Designing a minibinder against FlgN

A phenylalanine on one helix of FlgN, a flagellar protein from Helicobacter, offers its aromatic ring to our starting binder, a pair of helices joined by a loop. Every structure and binding outcome here is a computational estimate, and none has been measured.

Target sequence: MLHQYLKDAICELKKLIELTQTDIADLSEAKNEVIFQRLPYKESLIKSFEQKKSLIDSAMVTLRDNNPQKSLSDLLDQEALDLLDELKIALKELKELNKGYAKSVYAVNEFYTSLLRKIVPHENNGYGGYAKPQQSFLTIQV

Starting binder: MNKEILKRIYKKAKQAERSNKLFVKLLQINALVTDDDSVSEIIEEIKDFNKKLDKLLKKVEKELKK

The predicted pose of the binder on its target:
């Protein structure tokens, strides 16, 4: 049933949002091992979400194919429309979290690369100290 | 260079390389779930760092085996 698929997908996204928030917090405290311990659970959530997304997409295609003269908004009841909106909001929230997470991972990378560069000074001479941070995408806008 | 310091650096760098592979996987999964490519440049930068880190680690590994 389309409503149940939507509800399950939203629930899985909310769990993924919470896990990503926890990962960001643990990364700021350099607790990388607990982040990695959660990876199998995170992967199972994503597999389940992809299955629900596929079922939702198939149900929507079937509705449209059986009613080619109507828009999907005409075919869906108010509960389905509200759940779709909730799903879109959750996806947008995860998208914003992922941007912040990517910046945090990049900053951690810069720290490790800088540390290694200071300690191994006789690297390949053509290498030239390349590990300089790229400021433009850390600041988002130049 | 002092070999004990170099061993500590190697261990830390190896942990960083492993962490980066997992972080890239996590970032890609979230981006795929959201159908979003806005972090693709950052992901490629992290991959580039990891490639350079791998080359450095192989060089350090040779020094440690002397």
């Amino acid at each position: 049933m389309l409503h149940q698929y939507l509800k399950d997908a939203i629930c899985e996204l909310k769990k993924l949002i919470e896990l990503t928030q926890t990962d960001i917090a643990d990364l700021s405290e350099a607790k990388n091992e607990v982040i990695f311990q959660r990876l199998p659970y995170k992967e199972s959530l994503i597999k389940s979400f992809e299955q629900k997304k596929s079922l939702i997409d198939s149900a929507m295609v079937t509705l449209r194919d059986n009613n080619p003269q109507k828009s999907l908004s005409d075919l869906l009841d108010q509960e389905a429309l509200d759940l779709l909106d909730e799903l879109k909001i959750a996806l947008k929230e995860l998208k914003e979290l992922n941007k912040g997470y990517a910046k945090s991972v990049y900053a951690v990378n810069e720290f490790y690369t800088s540390l290694l560069r200071k300690i191994v000074p006789h690297e390949n001479n053509g290498y030239g100290g390349y590990a300089k941070p790229q400021q433009s995408f850390l600041t988002i806008q130049v | 260079m002092n070999k004990e310091i170099l061993k500590r650096i190697y261990k830390k760098a190896k942990q960083a390389e492993r962490s980066n592979k997992l972080f890239v996987k996590l970032l890609q999964i979230n981006a795929l779930v959201t159908d979003d490519d806005s972090v693709s440049e950052i992901i490629e930068e992290i991959k580039d760092f990891n490639k350079k880190l791998d080359k450095l680690l192989k060089k350090v590994e040779k020094e440690l085996k002397k």

That phenylalanine is the target's F36. The binder's first helix lies against it, the loop reaches the target's L94 and K95, and the second helix runs past the target's Y106 and N109. All substitutions are in the binder, and each trial builds on the running best, initially the starting design.

1. Problem: V39, in the binder's second helix, packs on the target's K99 and A102. Rank V39I against the running best: which binds more strongly? Solution: The running best is predicted to bind more strongly. Isoleucine keeps K99 but loses A102, and the pose shifts. Its extra carbon may not fit without displacing the helix.

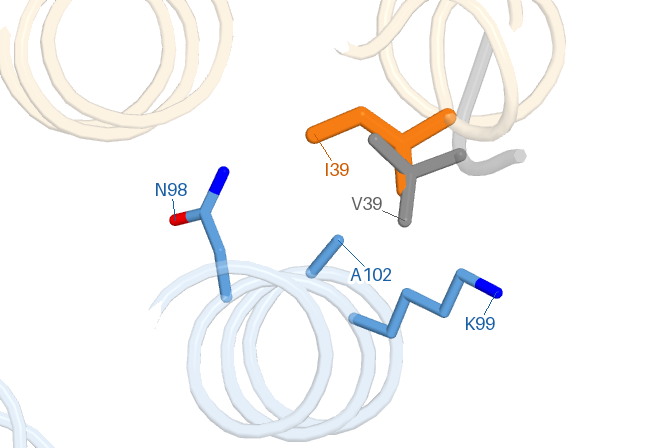
V39I near N98, K99 and A102, with the old side chain gray, the new one orange and target residues blue. Dashes in these pictures mark polar contacts in a single prediction; the discussion ignores those that don't recur across predictions.

2. Problem: Binder N20, in the first helix, hydrogen-bonds to target N109, while V33 in the loop packs on target L16, I46, F49 and L94. Would you expect N20L+V33A to destabilise the complex? Solution: Yes, it is likely destabilised. In a shifted pose, leucine meets target V105 and alanine reaches only target L91. Either the lost hydrogen bond or the reduced hydrophobic packing could be responsible.

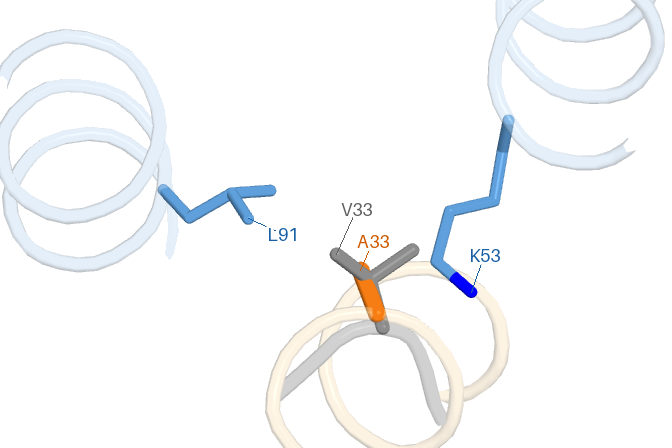
V33A near target K53 and L91, with the old binder laid onto the new pose.

3. Problem: Binder K25, in the first helix, forms a salt bridge with target E43; E63, late in the second, has no steady partner. Would K25A+E63R be a step backward? Solution: Yes, predicted binding worsens. Alanine makes no lasting contact, and arginine only grazes target P121. The missing salt bridge is a plausible cause, though neither change is tested alone.

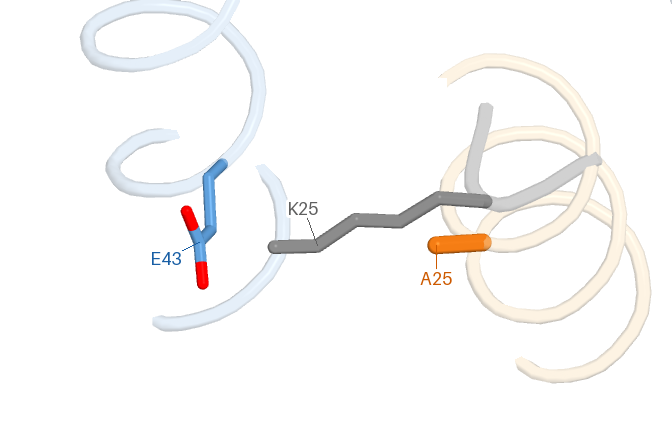
K25A beside target E43.

4. Problem: Binder F23, in the first helix, packs on target L27, I35, F36, Y101 and V105. Which binds more strongly, F23Y or the running best? Solution: The variant appears stronger in the prediction and becomes the running best. Tyrosine retains Y101 and V105 and hydrogen-bonds to the target backbone at N98 and A102. Its hydroxyl probably anchors the ring in a new position. The whole pose shifts: binder K12 gains a salt bridge with target E33, while binder K25 loses its own with target E43.

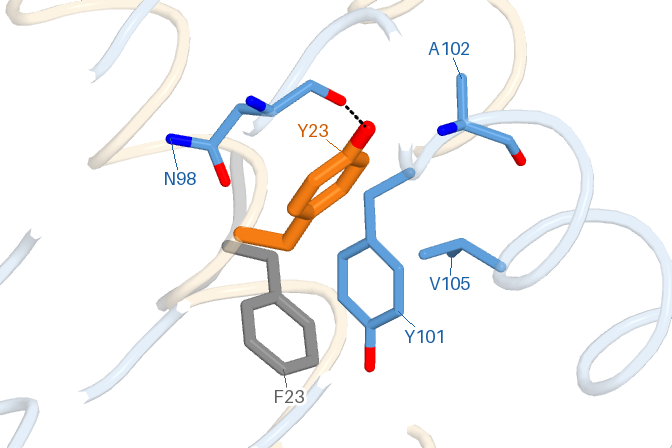
F23Y among target N98, Y101, A102 and V105, with the old binder laid onto the new pose.

5. Problem: Binder N20 hydrogen-bonds to target N109, loop residue S38 does so to target K99, and I42 in the second helix packs on target K99 and A102. Would N20D+S38R+I42V destabilise the complex? Solution: Yes, the predicted destabilisation is large. Aspartate keeps the N109 bond, but arginine finds no steady partner and valine merely brushes target Y106. Losing the grip around K99 may explain this, as may the added charges.

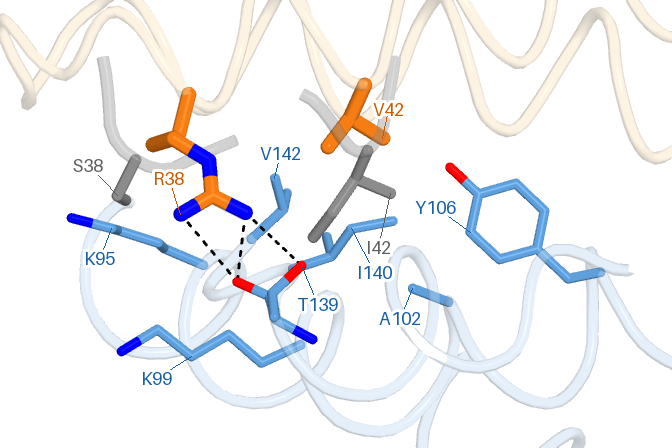
I42V and S38R near target K95, K99, A102 and Y106.

6. Problem: In the binder's first helix, S19 sits against target F36 and L39, and K25 now rests on target I46. Would S19D+K25R be a step backward? Solution: Yes, predicted binding worsens greatly. Aspartate hydrogen-bonds to target N32 and arginine pairs with target E43, but the pose moves and binder K12 loses target E33. New polar contacts apparently cannot compensate, and a charge beside F36 may be costly.

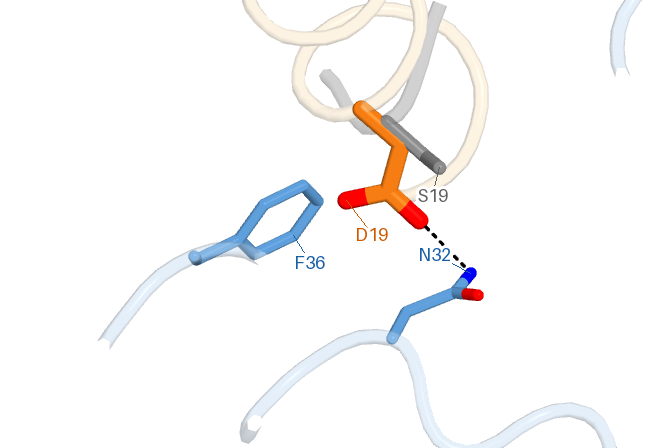
S19D beside target N32 and F36, with the old binder laid onto the new pose.

7. Problem: Binder S19's partners, target F36 and L39, are both hydrophobic. Rank S19L against the running best. Solution: The running best is predicted to be far stronger. The variant has no reliable modelled pose, so we cannot read its contacts. Since aspartate also fared badly, albeit with another substitution, space may matter more here than hydrophobicity.

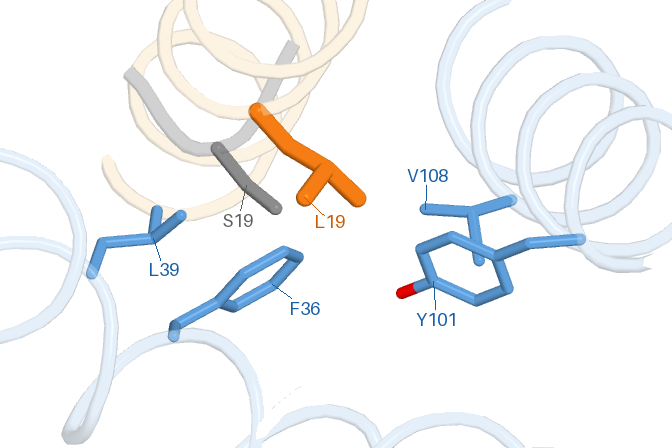
S19L with target F36, L39, Y101 and V108.

8. Problem: Binder R18, in the first helix, packs on target L39 and P40 and forms a salt bridge with target E43; binder K25 touches target I46. Would you expect R18K+K25A to destabilise the complex? Solution: Yes, it is likely much less stable. The pose shifts, and neither new residue holds a contact. Lysine preserves the charge but may lack arginine's reach and broad bonding group, although K25A could share the blame.

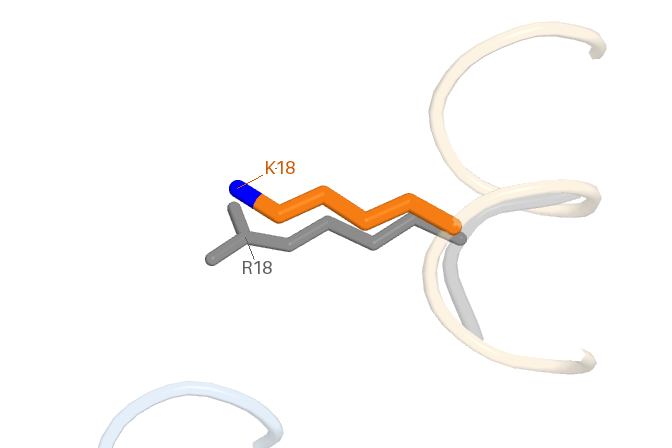
R18K, with the old binder laid onto the new pose and no target residue close enough to draw.

9. Problem: Binder L22, in the first helix, packs on target L39, K42, E43 and I46. Binder K25 also meets target I46, and E45, in the second helix, lies on target Y106. Would L22F+K25N+E45A set the binder back? Solution: Yes, by a wide predicted margin. Alanine still touches Y106, but the pose changes, with phenylalanine on target F36 and asparagine scarcely reaching L39. The ring may be too bulky for leucine's place, though the effects cannot be separated.

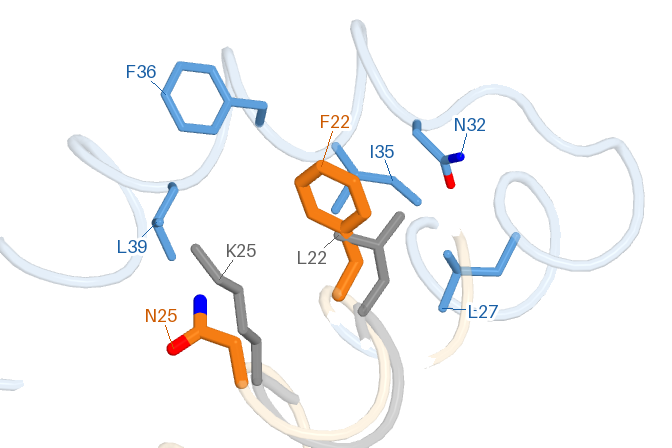
L22F and K25N near target I35, F36 and L39, with the old binder laid onto the new pose.

10. Problem: Binder L22 lies between target L39 and I46, loop residue N30 hydrogen-bonds to the backbone of target K95, and V60 in the second helix packs on target V120. Which binds more strongly, L22Y+N30Q+V60I or the running best? Solution: The prediction favors the running best. Tyrosine moves to target F36 and L39, glutamine bonds to target T20, K42 and N98, and isoleucine loses V120. Once again an aromatic residue at 22 accompanies a shifted pose, which suggests a poor fit.

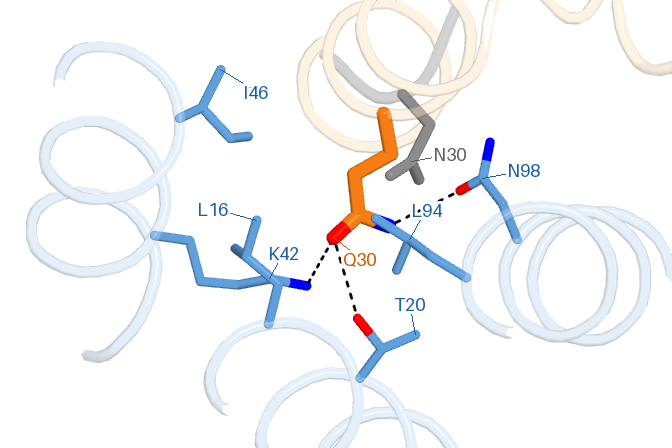
N30Q near target T20, K42 and N98, with the old binder laid onto the new pose.

11. Problem: Return to binder N30, which both packs on target K95 and bonds to its backbone. Would N30Q alone destabilise the complex? Solution: No, stability likely stays about the same, and we keep the running best. Glutamine still packs on K95 and hydrogen-bonds to target N98 and the backbone of target L94. Either amide seems to serve, which points to L22Y or V60I as the trouble in trial 10.

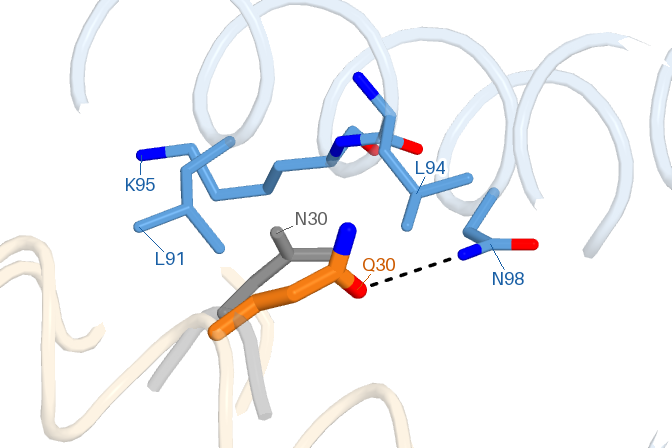
N30Q beside target L91, L94, K95 and N98.

12. Problem: Binder A16, in the first helix, touches target F36 and Y112. In the second, E45 lies on target Y106 and K59 on target V120. Would A16I+E45K+K59Q be a step backward? Solution: No, it is a predicted step forward, and all three are carried on. Each keeps its partners, so the contacts explain little, although binder I42 gains Y106. Isoleucine may fill the space between the aromatic rings better, but no single substitution can be credited.

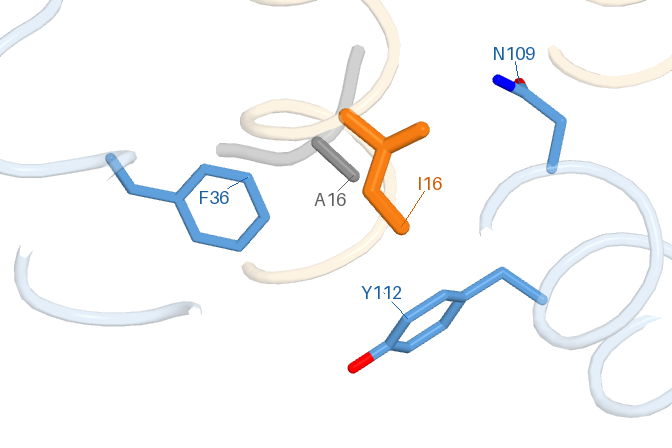
A16I near target F36, N109 and Y112.

13. Problem: Binder F49, in the second helix, packs on target Y106, N109 and E110. Rank F49S against the running best. Solution: The running best is predicted to bind far more strongly. Serine still touches Y106 and even hydrogen-bonds to N109 and E110. Those bonds probably cannot replace the surface that a broad ring buries, polar though its neighbours are.

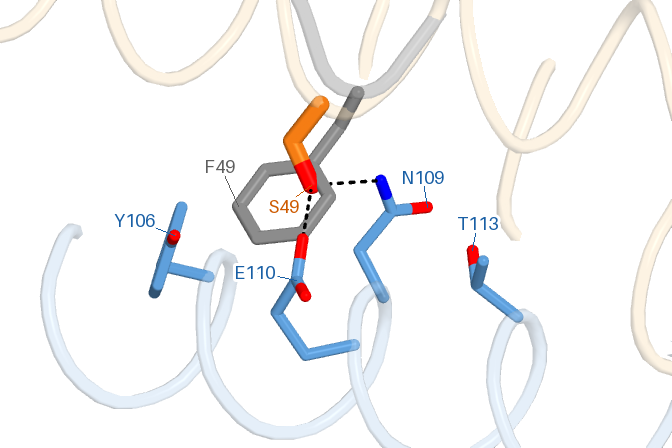
F49S beside target Y106, N109, E110 and T113.

14. Problem: Binder I9, in the first helix, touches target I119, and L56, in the second, packs on target T113, L116 and R117. Would you expect I9V+L56I to destabilise the complex? Solution: No, it is likely stabilised, and this becomes the running best. Valine contacts target L116, I119 and V120, while isoleucine keeps L116 and R117. Binder K12 also gains L116. The pair may let this end of the binder settle closer against the hydrophobic patch.

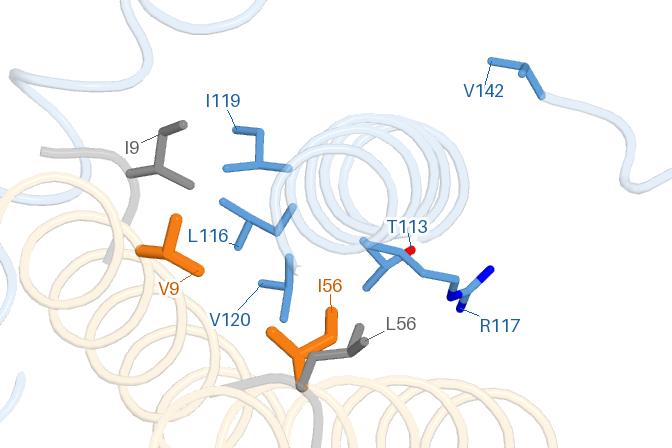
L56I and I9V near target T113, L116, R117, I119 and V120.

15. Problem: Binder V9 sits on target L116, I119 and V120, K45 on target Y106, and F49 on target Y106, N109 and E110. Would V9Y+K45L+F49E be a step backward? Solution: Yes, predicted binding falls sharply. Tyrosine packs on target Y112, L115 and I119, leucine keeps Y106, and glutamate brings its negative charge close to E110. Repulsion and the loss of a ring already shown to matter probably contribute; the other substitutions may too.

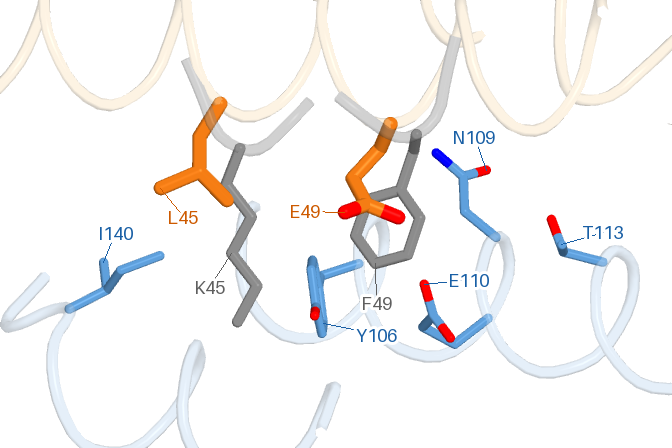
F49E and K45L near target Y106, N109, E110 and T113.

16. Problem: Binder S19 meets target F36 and L39, while in the second helix I46 packs on target Y106 and Q59 on target V120. Which is stronger, S19T+I46L+Q59S or the running best? Solution: The running best, by a large predicted margin. The pose shifts, leaving threonine just grazing F36, leucine on target N109 and serine hardly reaching target H122. The cause is not isolated, but the result fits the idea that position 19 has little room.

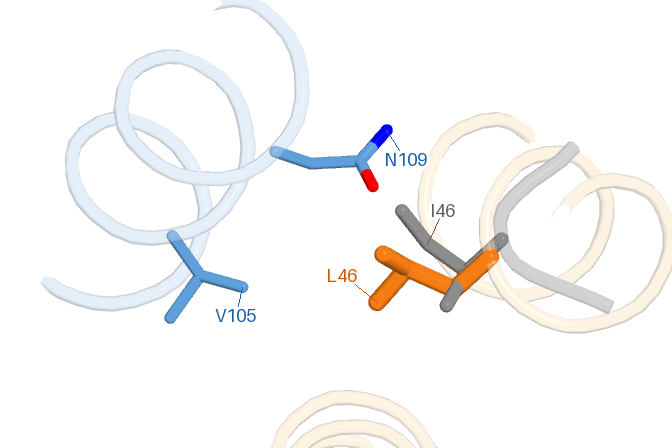
I46L near target V105 and N109, with the old binder laid onto the new pose.

17. Problem: Binder K55, in the second helix, has no steady contact with the target. Would K55R destabilise the complex? Solution: No, stability is likely unchanged, and the running best stays. Arginine finds no partner either, so exchanging positive charges here presumably matters little.

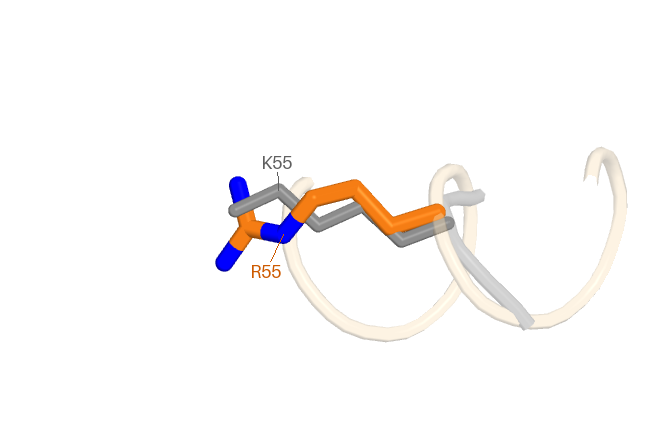
K55R, with no target residue close enough to draw.

The overall best comes from trial 14 and carries I9V+A16I+F23Y+E45K+L56I+K59Q. It is predicted to bind far better than the starting design, with a confidently modelled interface.

Final binder: MNKEILKRVYKKAKQIERSNKLYVKLLQINALVTDDDSVSEIIEKIKDFNKKLDKILKQVEKELKK

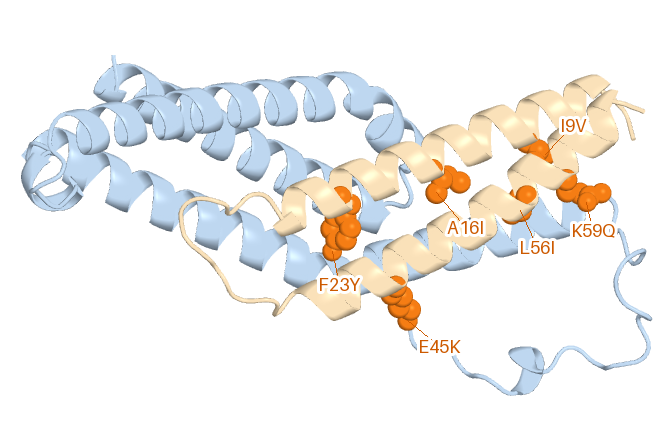
The final complex, with the target pale blue, the binder pale orange and side chains that differ from the start as orange spheres.

What does this target want? The clearest preferences in the predictions are for a tyrosine at binder position 23, bonding to the target backbone at N98 and A102, and a phenylalanine at 49, covering target Y106, N109 and E110. They also favor a small serine at 19 against target F36 and L39, and valine over isoleucine at 39.

Evidence from combined substitutions is less certain. It favors branched aliphatic side chains at binder positions 16, against target F36 and Y112; 22, between target L39 and I46; 42 and 46, near target Y106; and 9 and 56, around target L116. It also supports keeping binder R18 paired with target E43, K25 on target I46, and N20 and S38 as hydrogen-bonding partners for target N109 and K99. Either amide seems acceptable at binder position 30, and either lysine or arginine at 55.

The predictions argue against enlarging binder position 19, placing a ring at 22, or putting an acid next to target E110. They favor a close fit that preserves the pose, since new hydrogen bonds do not rescue the variants that give up important packing.